The target is GDP-mannose pyrophosphatase from Vibrio.

Target sequence: MKSEVVSEHKVSGGFLSVFSLSLKTPKINDVGHIVQTREVVRQSNSVFVLPYDPKSGDFLAVLQHRAGAIDEESTLVIEPVAGRIDKDLTPSSIAVAELEEEAGLKCEVCDLVYLGDMLLSPGASTEKGSFYLMPCDLSDIQSETKHGLEEEGEDILLLKLNLNSDEYGYLPSLPLGFLTSQAKIRV

Starting binder sequence: SERREMRLRNAVHNFYEDSLWMLRKIRENAEAGDDEEAEFLARRMPEMVREYAELIARILREG

Predicted complex (target, then binder):
């Protein structure tokens, strides 16, 4: 069962690709269809990975400013290690690459536990995430190290946090909440 | 060892999922008329298979 795009046009002129779609949508468990107009952000899919230590319950996350938090008390958001699928690399290869770039961790695809794909915000966006855990030894990893590519406007602080903590001091993203919950049941 | 068993399980599972991802991308690009991208991805499949096979063999050998 799938909606049919009757027509579409781009309504955005900036970084985001926002489209207005005219849709013919089949009714669920019924004959016929409905006609809808919907706006959607079309964007690359992403990889999300959480390195965590099953012995200590420590994990690594990144702290960075996000425009999506503009209406919150802080624009700083705690997130997992992440990357866009905008290269000719497989999702697991992107997860390995992003772990090195954002967290300074070298690993192989055999160190990754694939958890599946999920739509992040399907009411507004096409974005799908591929989700991974990376169990590893974090005993020698320091918190609050700076990462990111300054020439790309990135300012990322690596945090070492613990799965048993009730609060992190900043709002987590939904991917972080999902991955920490998944890591916690595996500890 | 439990670590060897875990690494082998992850390697096999990620090989399966990355292979499915690649095949879906090849099909999607071909259906959209992007034959150049579909061919590029198809030509990379043997390298990915070889890399995963070598990884699995190494895990089995090392314990």
């Amino acid at each position: 069962m799938k909606s049919e795009v009757v027509s579409e046009h781009k309504v955005s002129g900036g970084f985001l690709s926002v489209f207005s779609l005219s849709l013919k949508t089949p009714k669920i468990n019924d004959v016929g269809h409905i006609v809808q107009t919907r706006e959607v952000v079309r964007q690359s899919n992403s990889v999300f990975v959480l390195p965590y230590d099953p012995k200590s319950g420590d994990f690594l996350a990144v702290l960075q400013h996000r425009a999506g938090a503009i209406d919150e008390e802080s624009t700083l958001v705690i997130e997992p290690v992440a990357g866009r699928i905008d290269k000719d690399l497989t999702p697991s290869s992107i997860a390995v690459a992003e772990l090195e770039e954002e967290a300074g961790l070298k690993c192989e695809v055999c160190d990754l536990v694939y958890l599946g794909d999920m739509l992040l915000s399907p009411g507004a966006s096409t974005e799908k995430g591929s989700f991974y855990l990376m169990p590893c030894d974090l005993s020698d990893i320091q918190s609050e190290t700076k990462h990111g590519l300054e020439e790309e406007g990135e300012d990322i602080l690596l945090l070492k946090l613990n799965l048993n903590s009730d609060e992190y001091g900043y709002l987590p993203s939904l991917p972080l909440g999902f991955l920490t919950s998944q890591a916690k049941i595996r500890v | 060892s439990e670590r060897r068993e875990m690494r082998l399980r992850n390697a096999v599972h990620n090989f399966y999922e990355d292979s499915l991802w690649m095949l879906r991308k090849i099909r999607e690009n071909a259906e959209a008329g992007d034959d150049e991208e579909a061919e590029f991805l198809a030509r990379r499949m043997p390298e990915m298979v070889r890399e995963y096979a070598e990884l699995i063999a190494r895990i089995l050998r090392e314990g």

None of these binders has been made or tested, and all structures and binding effects are predictions.

## Variant 1: K25Q/M45Y

Predicted binding after K25Q/M45Y is better than that of the starting design. Neither binder position touches the target consistently before or after mutation, so the contacts do not explain the gain. Both mutations are carried forward.

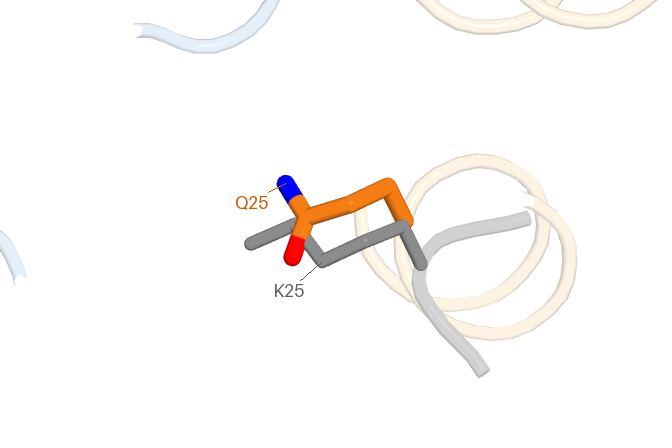
K25Q, with no target residue near enough to draw; close-ups show old side chains in gray, new ones in orange and target residues in blue. Here and below, any dashes link polar atoms that lie close in one sampled model; the description keeps to bonds found in a majority of the models.

## Variant 2: D18H/W21M

The binder with D18H/W21M is predicted to fall far short of the best design so far. On the binder's first helix, D18 hydrogen-bonds to the target's T90 and S92, and W21 rests against its I85, L89, T90 and P91. With both replaced, no reliable binding pose emerges, suggesting that at least one anchors the interface.

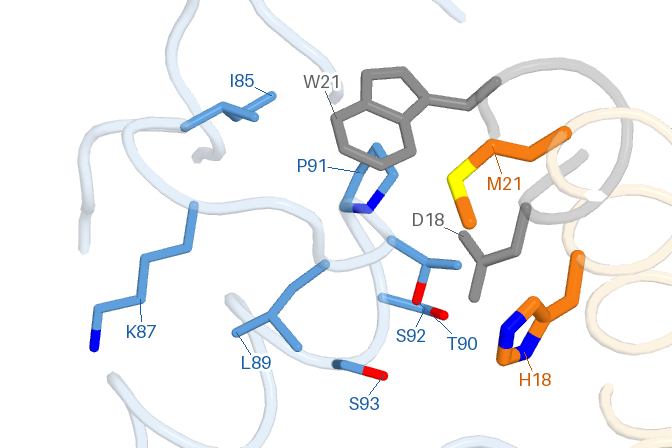
D18H/W21M near target residues I85, L89, T90, P91 and S92.

## Variant 3: L41F/M48L

Our model estimates that L41F/M48L boosts binding. Both positions, on the binder's second helix, previously only grazed the target. Now F41 lies against the target's K87 and L48 against its T90, while binder F40 shifts from the target's D88 to K87. Closer nonpolar contact with this loop may explain the gain. Both mutations are kept.

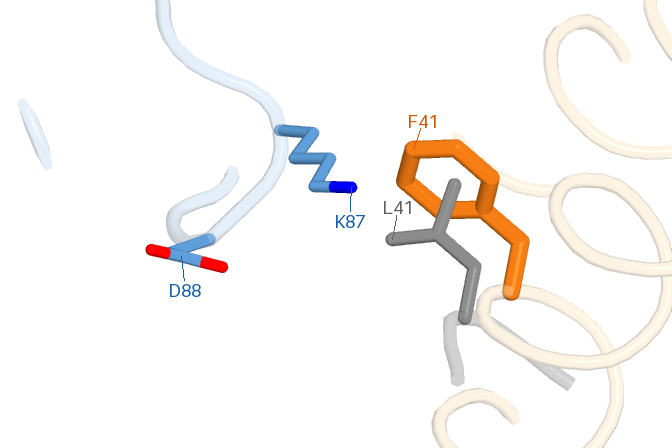
L41F beside target residues K87 and D88.

## Variant 4: R44E/L48E

Computed binding after R44E/L48E is far worse than that of the best design so far. The binder loses R44's hydrogen bond to the backbone of target D88, most of its contact with target T90 at position 48, and the E37 salt bridge and aromatic packing at target K87. The acidic D88 probably disfavors added carboxylates nearby.

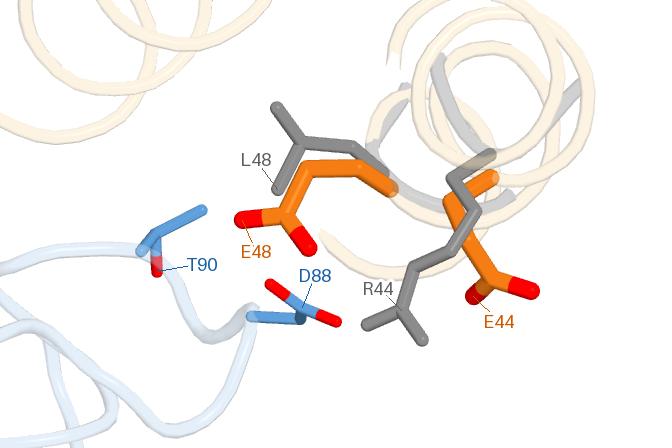
R44E/L48E beside target residues D88 and T90.

## Variant 5: R7H/F40Y

The binder with R7H/F40Y is expected to roughly match the best design so far. Binder H7 trades salt bridges with the target's E108 and D111 for a hydrogen bond to D111, while Y40 adds a hydrogen bond to the target's D88. The effects may cancel or both be small. Neither mutation is kept.

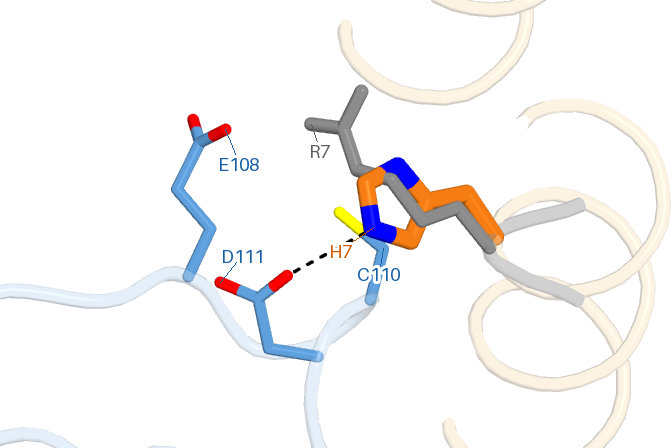
R7H beside target residues E108, C110 and D111.

## Variant 6: F40L/F41I/Y52F/R58Q

Our model estimates that F40L/F41I/Y52F/R58Q sharply diminishes binding. Binder positions 40 and 41 no longer pack against target K87. F52, lacking the tyrosine hydroxyl, loses the hydrogen bond to target S92 and the contact with V109. Q58 reduces a salt bridge with target E108 to a hydrogen bond. These losses cannot be weighed separately.

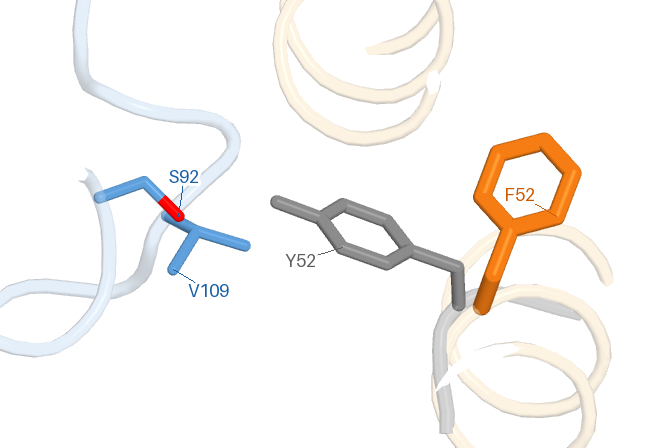
Y52F beside target residues S92 and V109.

## Variant 7: D18K/F40L

Predicted binding after D18K/F40L is far worse than that of the best design so far, and the binder cannot be placed reliably. Variant 6 retained a pose with F40L, which points to D18K. A long, positive lysine cannot accept hydrogen bonds from the target's T90 and S92 as aspartate can.

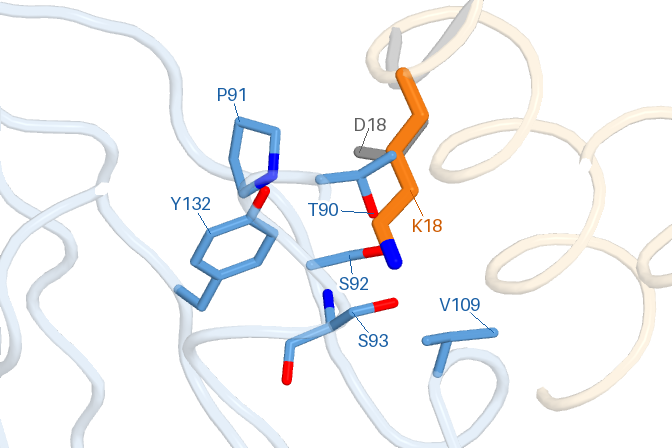
D18K overlaid on the earlier design's pose, near target residues T90, P91 and S92.

## Variant 8: D18L/R44D/L48V/L55A

The binder with D18L/R44D/L48V/L55A is predicted to underperform the best design so far by a wide margin, with no dependable pose. Leucine cannot make D18's side-chain hydrogen bonds, but the other mutations also alter residues that touched the target's D88, T90 and C110, so the cause may be shared.

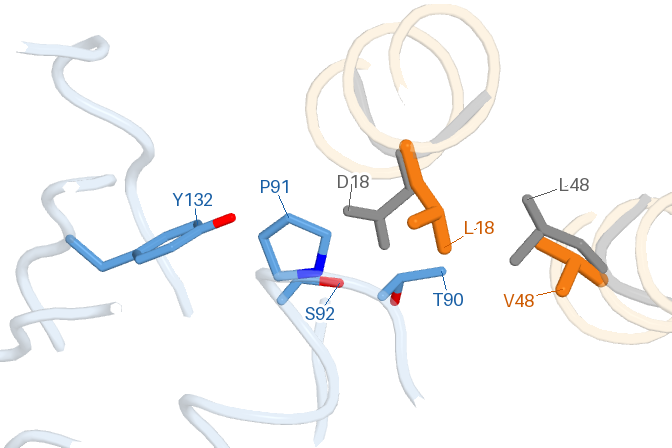
D18L/L48V overlaid on the earlier design's pose, near target residues T90, P91 and S92.

## Variant 9: M6F/R7K/L20K/F40H

Our model estimates that M6F/R7K/L20K/F40H improves binding. Binder M6 only brushed the target's C110, whereas F6 reaches its nonpolar V113 and P135. K7 keeps the salt bridge to target D111 but not to E108, H40 largely withdraws from target K87, and K20 makes no lasting contact. The new hydrophobic contact is a plausible source of the gain, though it is not isolated. All four mutations are carried forward.

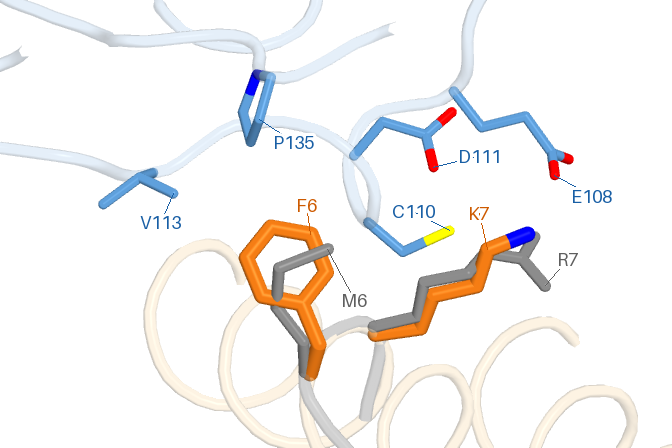
M6F/R7K near target residues E108, C110, D111, V113 and P135.

## Variant 10: R4K/W21H

Modelled binding after R4K/W21H is worse than that of the best design so far. Binder H21 still touches the target's T90 and P91 but loses I85 and L89. Position 4 makes no consistent contact either way, so the likelier cause is that histidine covers less of this patch than tryptophan.

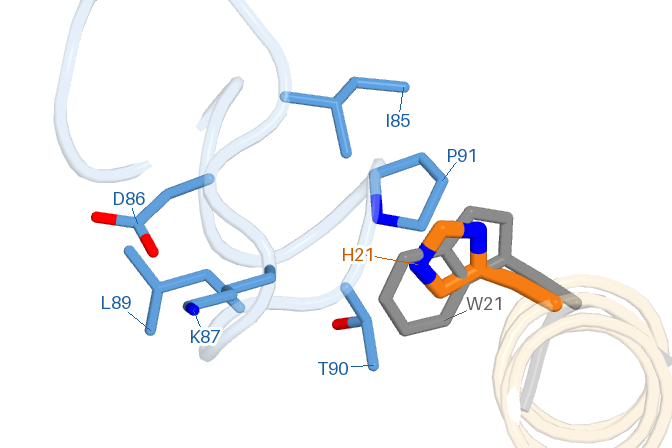
W21H beside target residues I85, L89, T90 and P91.

## Variant 11: M22R/P46G

The binder with M22R/P46G is predicted to be about level with the best design so far. Binder R22 hydrogen-bonds to the backbone of target K87 and D88, Q25 and H40 also gain bonds to that loop, and G46 stays off the interface. Such bonds may only replace those made with water. Neither mutation is kept.

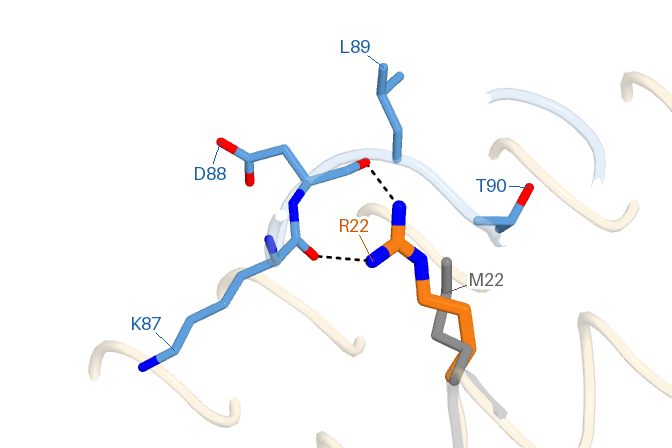
M22R beside target residues K87 and D88.

## Variant 12: F6Y/D18P

Our model estimates that F6Y/D18P greatly weakens binding, leaving no credible pose. Proline removes the carboxylate that engaged the target's T90 and S92 and may distort the binder's first helix. The effect of F6Y cannot be separated out.

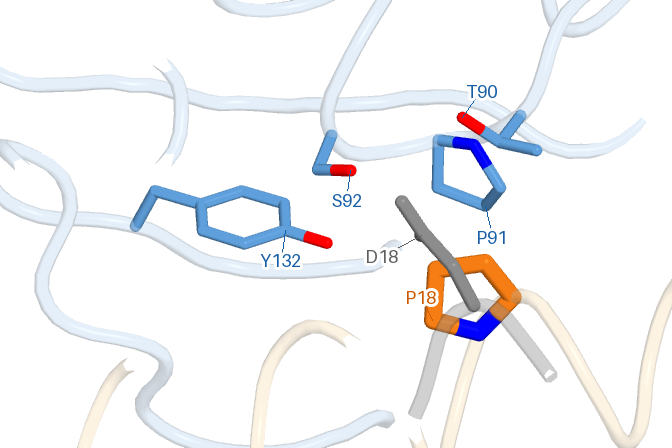
D18P near target residues T90, P91 and S92.

## Variant 13: L48M/Y52F

Predicted binding after L48M/Y52F is worse than that of the best design so far. Binder M48 has little contact with target T90, F52 again loses target S92 and V109, and binder E37's salt bridge to target K87 disappears. Either mutation could be responsible.

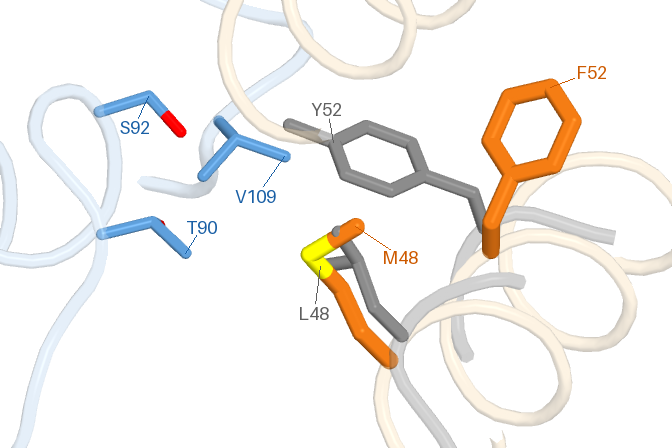
L48M/Y52F near target residues T90, S92 and V109.

## Variant 14: N14M/W21L

The binder with N14M/W21L is expected to trail the best design so far by a large margin. Binder M14 packs against the target's S92, L112, Y114 and Y132 but gives up hydrogen bonds to the V109 and L112 backbone. Binder L21 retains only target P91, and K7, D18 and L48 also lose interactions. The added packing apparently cannot make up for these losses.

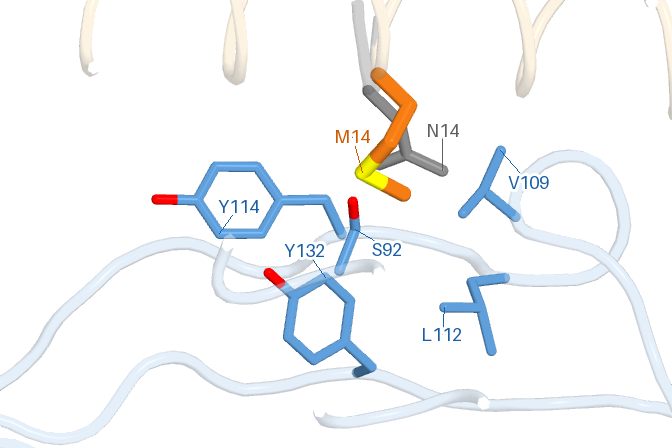
N14M among target residues S92, V109, L112, Y114 and Y132.

## Variant 15: F6Y/D18S/W21Y/Y52S

Our model estimates that F6Y/D18S/W21Y/Y52S severely diminishes binding, and the pose is uncertain. Binder positions 18, 21 and 52 all shrink, probably stripping support from around the target's T90, P91 and S92.

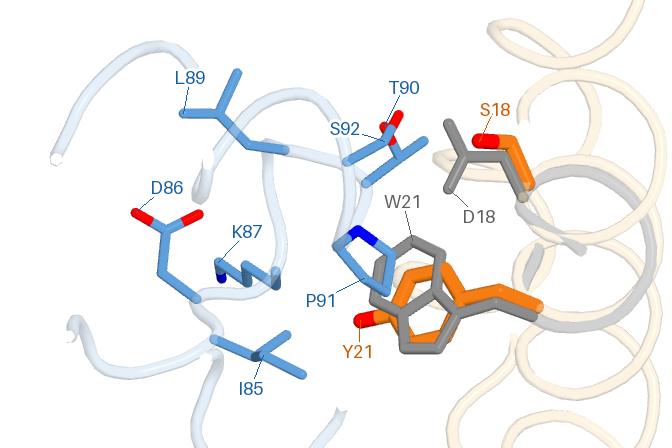
D18S/W21Y overlaid on the earlier design's pose, near target residues I85, L89, T90, P91 and S92.

## Variant 16: R24Y/Y52V

Computed binding after R24Y/Y52V is far worse than that of the best design so far. R24Y removes a positive charge near the target's K128, which should help, but binder V52 reaches neither S92 nor V109 on the target. Losing Y52 is the likelier cause.

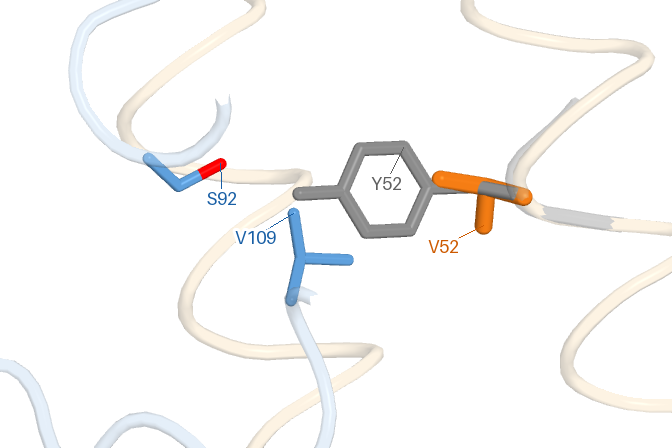
Y52V beside target residues S92 and V109.

## The final design

Variant 9 is the best overall, with a confidently modelled interface and far better predicted binding than the start. It carries M6F/R7K/L20K/K25Q/F40H/L41F/M45Y/M48L.

Final sequence: SERREFKLRNAVHNFYEDSKWMLRQIRENAEAGDDEEAEHFARRYPELVREYAELIARILREG

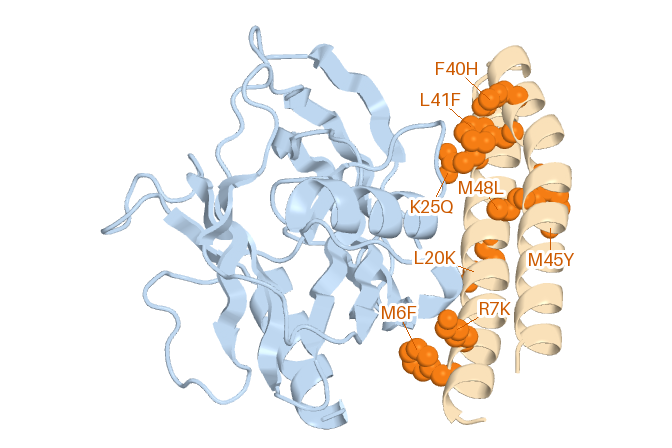
The final complex, with the target in pale blue, the binder in pale orange and the mutated side chains as orange spheres.

## What the target favors

The predictions favor a binder that grips the target's T90, P91 and S92 with a short hydrogen-bond acceptor (D18), a large aromatic side chain (W21) and a hydroxyl-bearing ring (Y52). Every variant changing one of these has weaker predicted binding, and every D18 replacement loses a reliable pose, although none was made alone. The amide of binder N14 appears suited to the backbone of target V109 and L112.

Around this core, the favored designs place binder F6 on target V113 and P135, F41 on K87 and L48 on T90. Binder K7, N10, L55 and I59 surround target C110, H13 and E17 lie against Y114, and K7, E37 and R58 pair with the target's D111, K87 and E108, respectively. Binder positions 7 and 40 tolerate some variation.

The predictions argue against shrinking W21 or Y52, replacing the hydrogen bonds of N14 or D18 with hydrophobic bulk, and making binder positions 44 and 48 acidic together. Extra hydrogen bonds to the target's K87 and D88 bring no evident predicted gain.